# Recognition of a SpoIIAA-like Protein by an Antibody Fv

The target was a SpoIIAA-like protein from Aquimarina, named for its resemblance to a regulator of bacterial sporulation; the sequence shown may be one domain of it. The binder was an antibody Fv, a VH paired with a VL. Every structure and every binding outcome described here was computed; none was measured in the laboratory.

Target sequence: MPYKINETLLSKHDIGIGSFYFYNNLLISEINEGVTMSVDNTKELYKLIDKYYGKSTPFVYIANRIHSYSFEPTGHYDFEKTFPNAKALAVVVYDKINTRAAEFEKVFVGPPMAIFNNVDKAIDWIQQYIPKD

The site combined helical and loop surfaces. One helical stretch offered P73, T74, Y77 and E80, and another I97, R100, A101, F104, V107 and F108. Loops supplied G34 and T36, the run from S68 to E72, and V109 and G110. It was therefore a mixed surface: a greasy center around F104 and F108, acidic groups at E72 and E80, a basic one at R100, and exposed backbone in the loops.

Starting design, VH then VL: VH: DVQLQESGPSLVKPSQTLSLTCSVTGDSVTSDAWSWIRKFPGNRLEYMGYVTHYGKINYNPSLKSRISITRDTSKNQYYLDLNSVTTEDTATYYCANIIRSYWGQGTLVTVSA VL: DIVLTQSPATLSVTPGNSVSLSCRASQSDGALLHWYQQKSHESPRLLIKYVSESVSGIPSRFSGSGSGTDFTLSINSVETEDFGMYFCQQTMVYPLTFGGGTKLEIK

Structure prediction before any mutation:
Amino acid sequence: MPYKINETLLSKHDIGIGSFYFYNNLLISEINEGVTMSVDNTKELYKLIDKYYGKSTPFVYIANRIHSYSFEPTGHYDFEKTFPNAKALAVVVYDKINTRAAEFEKVFVGPPMAIFNNVDKAIDWIQQYIPKD
Amino acid sequence: DVQLQESGPSLVKPSQTLSLTCSVTGDSVTSDAWSWIRKFPGNRLEYMGYVTHYGKINYNPSLKSRISITRDTSKNQYYLDLNSVTTEDTATYYCANIIRSYWGQGTLVTVSA
Amino acid sequence: DIVLTQSPATLSVTPGNSVSLSCRASQSDGALLHWYQQKSHESPRLLIKYVSESVSGIPSRFSGSGSGTDFTLSINSVETEDFGMYFCQQTMVYPLTFGGGTKLEIK
Repeated sequence: MPYKINETLLSKHDIGIGSFYFYNNLLISEINEGVTMSVDNTKELYKLIDKYYGKSTPFVYIANRIHSYSFEPTGHYDFEKTFPNAKALAVVVYDKINTRAAEFEKVFVGPPMAIFNNVDKAIDWIQQYIPKD
Repeated sequence: DVQLQESGPSLVKPSQTLSLTCSVTGDSVTSDAWSWIRKFPGNRLEYMGYVTHYGKINYNPSLKSRISITRDTSKNQYYLDLNSVTTEDTATYYCANIIRSYWGQGTLVTVSA
Repeated sequence: DIVLTQSPATLSVTPGNSVSLSCRASQSDGALLHWYQQKSHESPRLLIKYVSESVSGIPSRFSGSGSGTDFTLSINSVETEDFGMYFCQQTMVYPLTFGGGTKLEIK
């Protein structure tokens, strides 16, 4: 169990861009060093998100940026249009330059977004955006 | 088919406000992130600020107290206001999307008494 | 801020020869580095995005490479329409910044 989460891990997927941990309503990503996220290299990830959450099951997303990677800022618009059921984003960063990059990214994100230096704090914060049964 | 066109005065007096309009055609002003960029004499480019498709704004810290960027979705336009200009604000001003190939033709604004 | 230092400031070349233009970043820019061309009396034109990704409509003689803090724009067999200014740009962190430019001119 790599994360302290009060949910059962459904699956872990290792794909070309990184590792993805799928829980009932939470996705945690660990993108590989040096990846530039684009429409072309995220197609497999989109299929996995659709498999576990579809377009209507609410979920939240934690980007655990243990590696430095990049993405086009406007890519958030495409993701949010594709998955309107993504309810919040937490970004976990471990140095100053990646913190500043996440601050830049934040203005392109529509749903609630917050930046942390600790995964456990991100997990705690994001729980409020998971609809309760 | 996206086109951007700057409009506004070519001469502004010191201490006045420089006001420019960017008209966007071929796309909605709400479907991309749009910026103002200026090129000084001597070919230095400066990113002044931008407005995102969600209406969120970032300004270059060097201009923070003087700059305002707004948009009007009904007119499909976005705007630059730069307060308290000096001769050092003389530049060619461009509207552009953030990192894509859509740029306006640019408009030279001279700040002089 | 990430400062982008371009060198040389001016590069004189005979058409048909190949050249390389340098852009050095003061900090890693996460491969969010792009190249623009600006000819006299024209707006900048995007040539290369994300260090090495080609842009539709741009001749194949333009290519990009690099990593970390050191980036290069290469022009194979320079043509007369290639003369003008070349700028690098980073989009990793705010404020977004441009390099000081390299002027490519006929020898």

Residues are numbered straight along each chain, so the numbers may differ from standard antibody schemes. In the starting model, VH Y50, T52, Y54 and K56 lay around V107 and F108, while VH R100 paired with the target's E72. VL Y50 sat against T36 and E72, VL V93 against I97, R100 and A101, and VL Y94 and L96 against F104. Each design below was compared with the working design, the best one so far.

## 1. VL positions 30 and 31

With G to N at VL position 30 and A to K at VL position 31, predicted binding improved. Both residues sit in CDR-L1, where the old pair only grazed the target's S70. N30 still made slight contact, now with Y69 and S70, while K31 formed an H-bond to the backbone of G34. A long polar side chain reaching exposed backbone may have helped, though the two swaps were not tested apart. Both were carried forward.

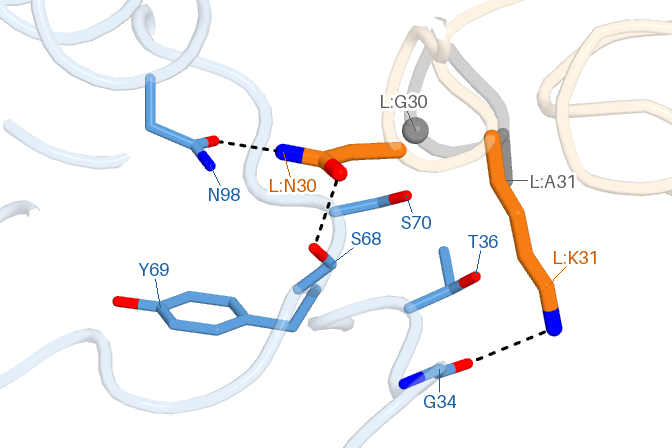
VL G30N and A31K near the target's G34, Y69 and S70, with old side chains in gray, new ones in orange and target residues in blue. Only one of the repeated predictions is pictured each time, with dashes for its possible hydrogen bonds; some don't hold up in repeat predictions, and the text doesn't count them.

## 2. VH positions 53 and 54, VL position 32

Introduce H to R at VH position 53, Y to K at VH position 54 and L to S at VL position 32, and what you got was a large predicted improvement in binding. H53, in CDR-H2, had packed on the target's Y77. R53 kept that contact and added a salt bridge with E80 and an H-bond to the backbone of F108. K54 gave up Y54's broad packing and its H-bond to E80 for an H-bond to the backbone of G110. In CDR-L1, S32 lost L32's packing on S70. The pairing of a positive arginine with a negative glutamate is a likely contributor, but the swaps came together. All three were carried forward.

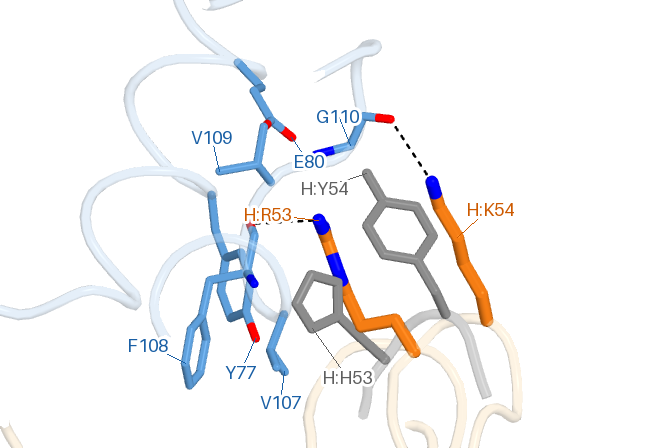
VH H53R and Y54K near the target's Y77, E80, F108 and G110, with the old binder laid onto the new pose.

## 3. VH position 32, VL position 30

Following D to Y at VH position 32 and N to K at VL position 30, predicted binding to the target was greatly reduced. D32, in CDR-H1, had packed on and H-bonded to the target's Y77. N30, in CDR-L1, had packed on Y69, with H-bonds to the backbone of Y69 and, through its own backbone, to S70. The model could not place either new side chain reliably, so their contacts are unknown. Trading a small acidic group for a bulky aromatic one may have cost the link to Y77. The working design stayed as it was.

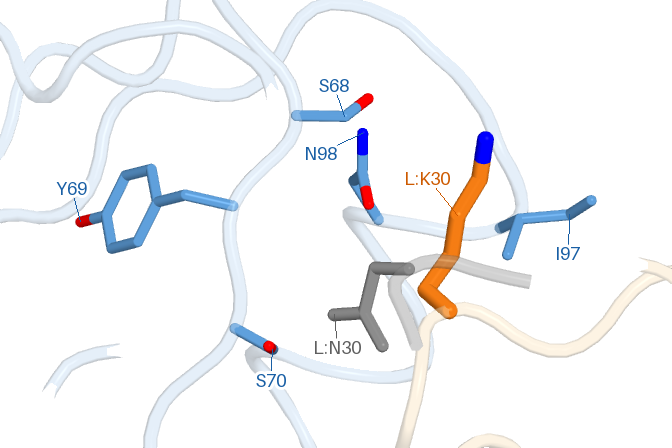
VL N30K near the target's Y69 and S70.

## 4. VL positions 27 and 50

With Q to R at VL position 27 and Y to G at VL position 50, predicted binding weakened greatly. Y50, in CDR-L2, had packed on the target's T36, S70, F71 and E72 and H-bonded to the backbone of F71 and E72. G50 held no lasting contact. Q27, in CDR-L1, had only brushed I97 and R100, and R27 only brushed I97. VL K49 gained a salt bridge with E72, evidently not enough to compensate. Glycine has no side chain with which to replace tyrosine's contacts, the likeliest reason for the decline. Neither swap was kept.

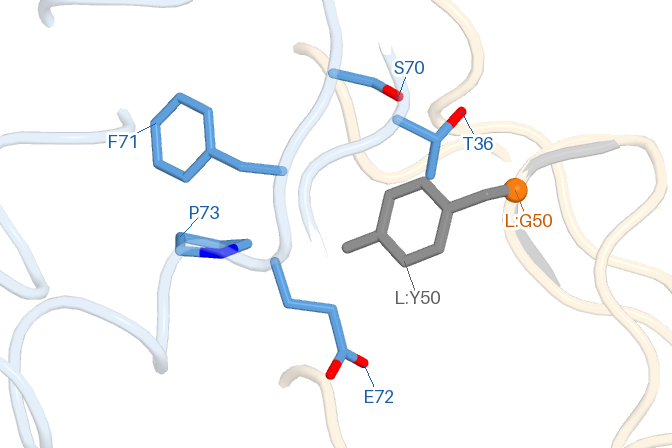
VL Y50G near the target's T36, S70, F71 and E72.

## 5. VH position 100, VL position 96

Introduce R to S at VH position 100 and L to M at VL position 96, and what you got was a predicted decline in binding. R100, in CDR-H3, had packed on the target's T74; the shorter S100 had no stable contact. M96, in CDR-L3, still packed on F104, as L96 had. Nearby, VH I99 lost its packing on P73 and F104, and VL Y50 lost S70. The shorter reach of serine may account for part of the decline, but the pair cannot be separated. The working design was unchanged.

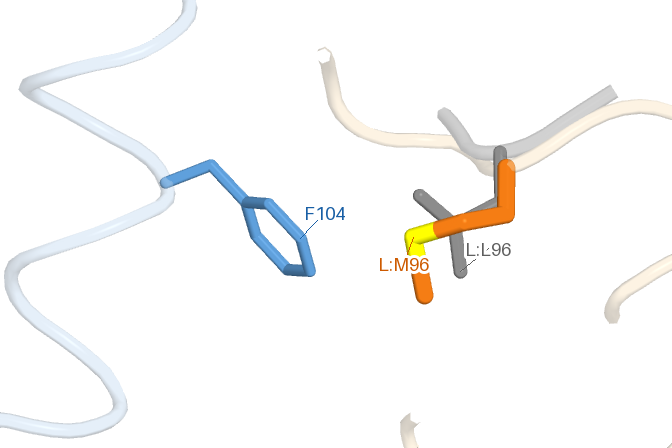
VL L96M near the target's F104.

## 6. VL positions 50 and 93

Following Y to D at VL position 50 and V to Y at VL position 93, predicted binding to the target was greatly reduced. In the working design, Y50 covered T36, S70, F71 and E72, while V93, in CDR-L3, packed on I97, R100 and A101. Neither replacement could be placed with confidence. An aspartate in Y50's place would bring negative charge toward the target's E72, a plausible source of repulsion, but the model showed no dependable contacts to confirm it. Both swaps were set aside.

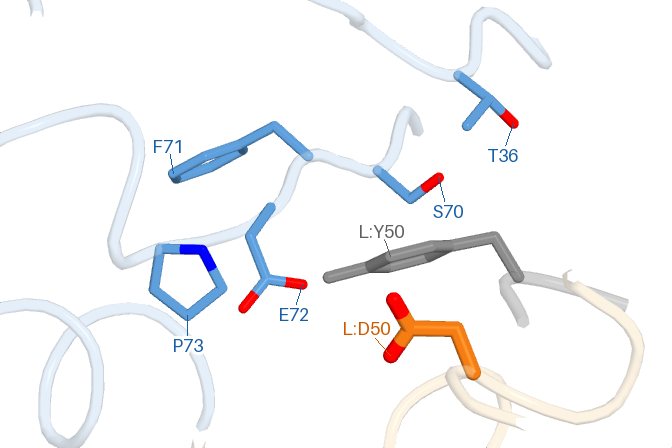
VL Y50D near the target's T36, S70, F71 and E72.

## 7. VH positions 31 and 53

With S to I at VH position 31 and R to Y at VH position 53, predicted binding weakened greatly. Y53 still packed on the target's Y77 and H-bonded to the backbone of F108, but R53's salt bridge with E80 was gone. In CDR-H1, S31 had made only slight contact with Y77, and I31 made none that lasted. The neighboring D32 also lost its H-bond to Y77. Tyrosine carries no positive charge to offer E80, which probably mattered. The working design kept S31 and R53.

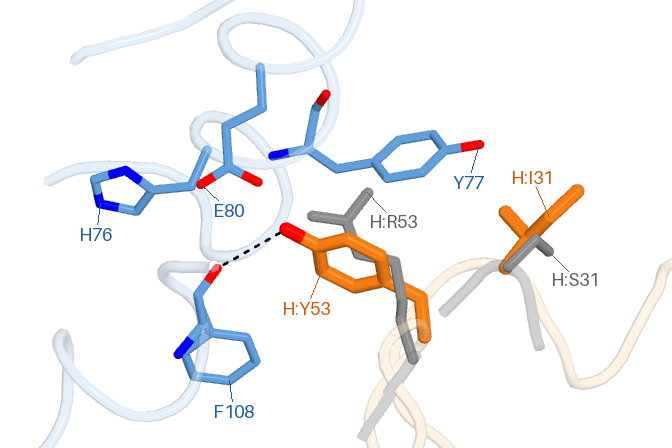
VH R53Y and S31I near the target's Y77, E80 and F108, with the old binder laid onto the new pose.

## 8. VH positions 50 and 53

Introduce Y to R at VH position 50 and R to G at VH position 53, and what you got was a large predicted decline in binding. Both sit in CDR-H2, where Y50 had packed on the target's V107 and R53 had held Y77, E80 and the backbone of F108. The model gave no trustworthy placement for either new residue. Glycine has no side chain to pair with E80, a likely part of the loss, though the share due to R50 is unknown. Neither swap was adopted.

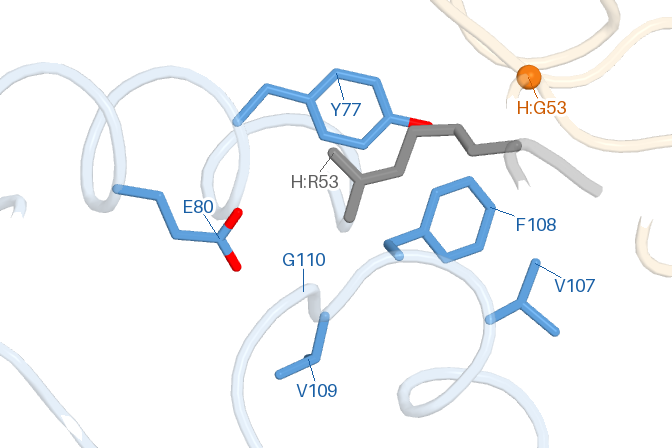
VH R53G near the target's Y77, E80 and F108, with the variant laid onto the earlier design's pose.

## 9. VL positions 93 and 96

Following V to S at VL position 93 and L to I at VL position 96, predicted binding to the target was greatly reduced. V93 had packed on the target's I97, R100 and A101; S93 kept only R100. I96 still packed on F104. VL Y50 lost its contacts with T36 and S70 and its H-bond to the backbone of F71, while VL K49 gained a salt bridge with E72. Small, polar serine probably suited the apolar I97 and A101 less well than valine did. The working design stood.

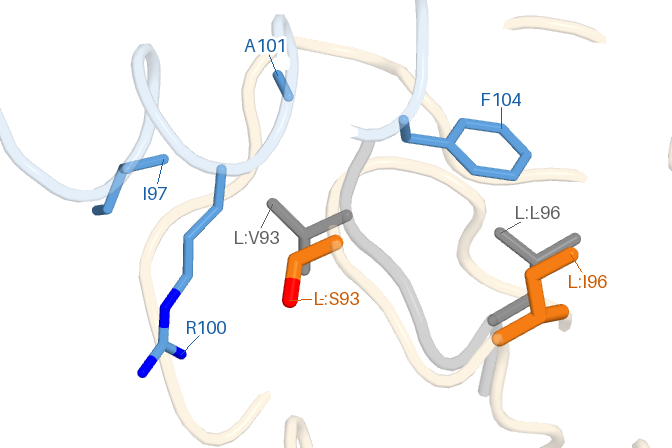
VL V93S and L96I near the target's I97, R100, A101 and F104.

## 10. VL positions 93 and 95

With V to E at VL position 93 and P to Y at VL position 95, predicted binding weakened greatly. E93 formed a salt bridge with the target's R100 but no longer packed on I97 or A101. Position 95 had no stable contact before or after. The disturbance at VL Y50 was the same as in the previous design, and K49 again paired with E72. A charged side chain beside apolar I97 and A101 may have cost more than the new salt bridge returned. Both swaps were dropped.

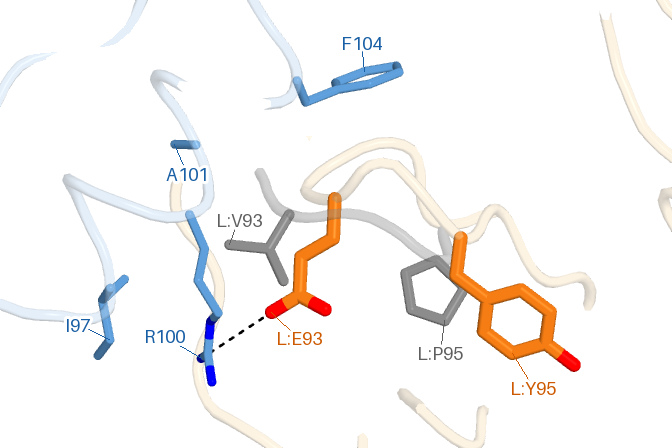
VL V93E and P95Y near the target's I97, R100, A101 and F104.

## 11. VH positions 31, 50 and 52

Introduce S to I at VH position 31, Y to L at VH position 50 and T to L at VH position 52, and what you got was a large predicted decline in binding. L50 lost Y50's packing on the target's V107, whereas L52 kept V107 and added F108. I31 again had no lasting contact. Elsewhere, VH D32 lost its H-bond to Y77 and K54 its H-bond to the backbone of G110. Those lost polar links may outweigh the extra greasy contact, but three swaps at once leave the cause open. None was retained.

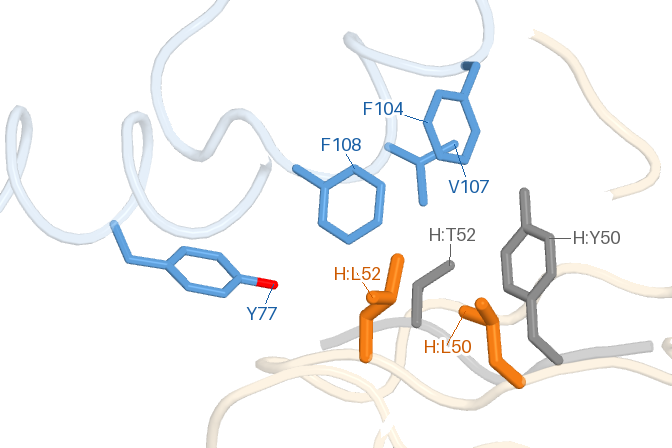
VH T52L and Y50L near the target's Y77, V107 and F108.

## 12. VH position 52, VL positions 53 and 94

Following T to N at VH position 52, E to K at VL position 53 and Y to L at VL position 94, predicted binding to the target was enhanced. N52 kept T52's packing on V107 and added an H-bond to that residue's backbone. In CDR-L2, K53 made only light contact, with T36, M37 and S38. In CDR-L3, L94 still packed on F104 and kept the H-bond from its own backbone to R100. VL Y50 lost several contacts, so the gain was not uniform. The added H-bond from N52 is a reasonable partial explanation. All three swaps entered the working design.

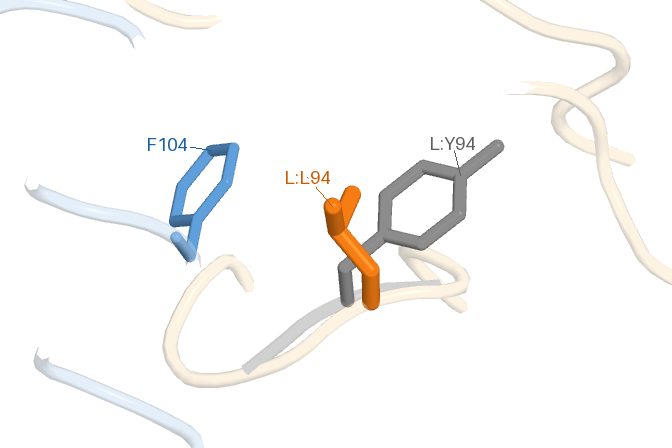
VL Y94L near the target's F104.

## 13. VH position 98, VL position 94

With I to L at VH position 98 and L to F at VL position 94, predicted binding improved. I98, in CDR-H3, had lacked any stable contact; L98 packed on the target's F104 and F108. F94 kept both the packing on F104 and the backbone H-bond to R100. VL N30 regained its hold on Y69 and S70, while VH A33 lost F108. Apolar leucine against two phenylalanines is a favorable match and may have contributed, though F94 changed at the same time. Both swaps were carried forward.

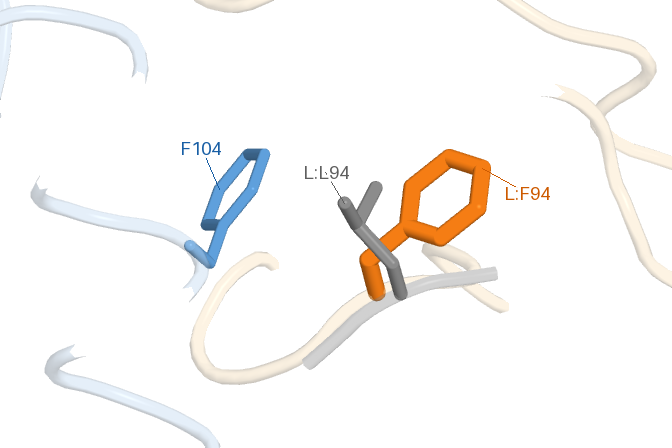
VL L94F near the target's F104.

## 14. VH positions 32, 50 and 52

Introduce D to S at VH position 32, Y to F at VH position 50 and N to I at VH position 52, and what you got was a large predicted decline in binding. S32 only skimmed the target's Y77, losing D32's H-bond. F50 kept V107 and gained F108. I52 packed on V107 without N52's H-bond to its backbone. VH L98 also came away from F104 and F108. Isoleucine's side chain cannot form H-bonds, so part of the loss may lie there. The working design was not altered.

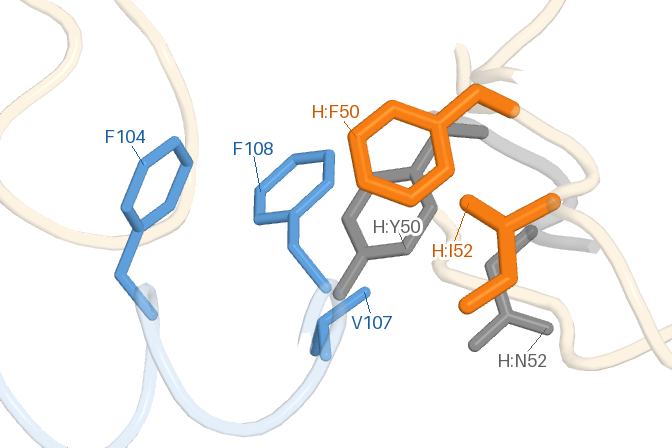
VH Y50F and N52I near the target's V107 and F108.

## 15. VH position 52, VL position 31

Following N to M at VH position 52 and K to T at VL position 31, predicted binding to the target was reduced. M52 still packed on the target's V107 but lost the H-bond to its backbone. T31 H-bonded to S70, where K31 had made only light contacts with G34, T36 and S70. VL N30 lost its packing on Y69 and S70. As with isoleucine, an apolar side chain at position 52 could not replace asparagine's H-bond, a likely factor. N52 and K31 stayed.

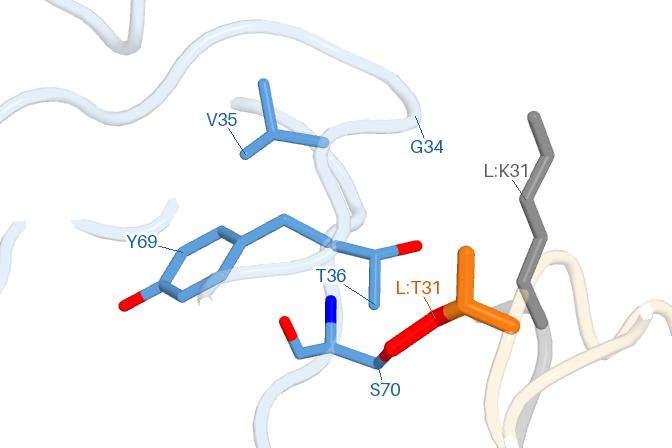
VL K31T near the target's G34, T36 and S70.

## 16. VH positions 32 and 98, VL position 91

With D to L at VH position 32, L to K at VH position 98 and T to W at VL position 91, predicted binding weakened greatly. L32 still packed on the target's Y77 but lost the H-bond, and K98 lost contact with F104 and F108. W91, in CDR-L3, packed on F71, P73, F104 and F108, where T91 had merely touched F104. That new aromatic contact did not offset the rest. Charged lysine is a poor match for the phenylalanines, which may explain some of the drop. All three swaps were rejected.

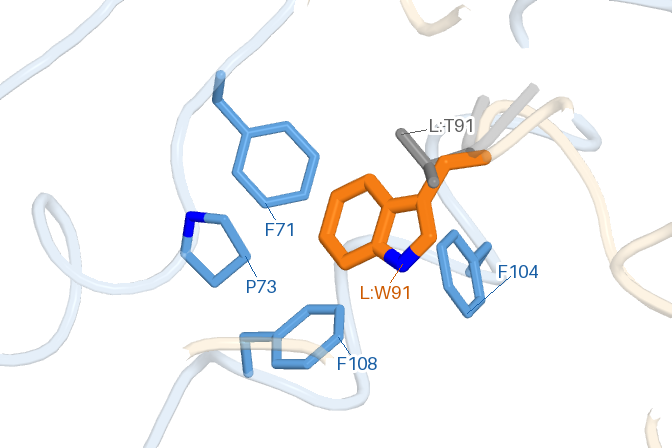
VL T91W near the target's F71, P73, F104 and F108.

## 17. VH positions 50 and 99

Introduce Y to N at VH position 50 and I to M at VH position 99, and what you got was a predicted decline in binding. N50 barely met the target's V107. M99, in CDR-H3, kept T74, F104 and F108 but lost E72 and P73. The neighboring L98 lost both phenylalanines. Polar asparagine offers less apolar surface to V107 than tyrosine, a possible reason, but the two swaps were not separated. The working design remained in place.

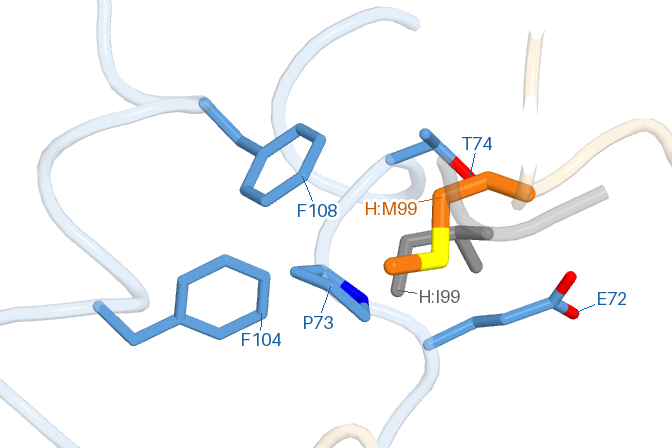
VH I99M near the target's E72, P73, T74, F104 and F108.

## The best design

The best design overall was the one that brought in VH L98 and VL F94. It was predicted to bind far better than the starting design, and the model was confident of its interface. It also carried VH N52, R53 and K54 and VL N30, K31, S32 and K53.

Best design, VH then VL: VH: DVQLQESGPSLVKPSQTLSLTCSVTGDSVTSDAWSWIRKFPGNRLEYMGYVNRKGKINYNPSLKSRISITRDTSKNQYYLDLNSVTTEDTATYYCANLIRSYWGQGTLVTVSA VL: DIVLTQSPATLSVTPGNSVSLSCRASQSDNKSLHWYQQKSHESPRLLIKYVSKSVSGIPSRFSGSGSGTDFTLSINSVETEDFGMYFCQQTMVFPLTFGGGTKLEIK

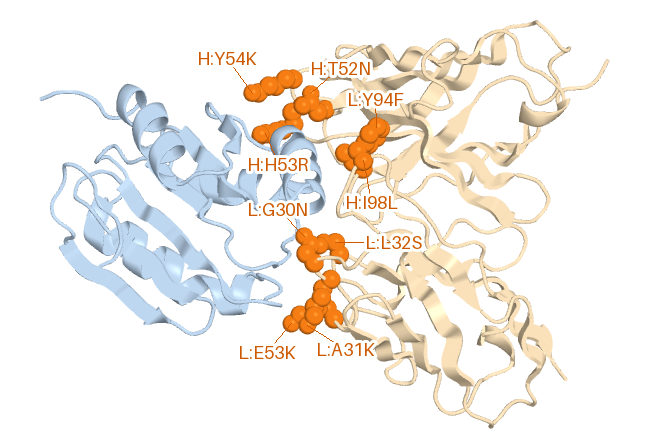
The whole complex, target in pale blue and binder in pale orange, with the side chains that differ from the start as orange spheres.

## What this target wants from a binder

The predictions favored a polar, charge-matched CDR-H2. At VH position 53, arginine served best, reaching the target's E80, Y77 and the backbone of F108; tyrosine and glycine both accompanied large declines. At position 52, asparagine, able to H-bond to the backbone of V107, was favored over leucine, isoleucine and methionine. Lysine at position 54 arrived with a large gain and reached the backbone of G110. Every replacement of Y50 came with a decline, even phenylalanine, which kept its packing. In CDR-H1, D32 was worth keeping for its H-bond to Y77.

Around F104 and F108, the predictions favored apolar side chains: leucine at VH position 98, isoleucine at 99, leucine at VL position 96 and phenylalanine at 94. On the light chain, Y50 was best left to cover T36 through E72, and V93 to rest on I97 and A101. Asparagine at VL position 30 and lysine at 31 suited the polar loops.

What the predictions advised against was charge or polarity facing I97, A101 and the phenylalanines, and small or acidic residues in place of VL Y50. New contacts were no guarantee either: the salt bridge from VL E93 and the broad packing of VL W91 both appeared in designs that fared much worse. Nearly every swap was tested in company, so these preferences describe positions within combinations, not proven effects of single residues.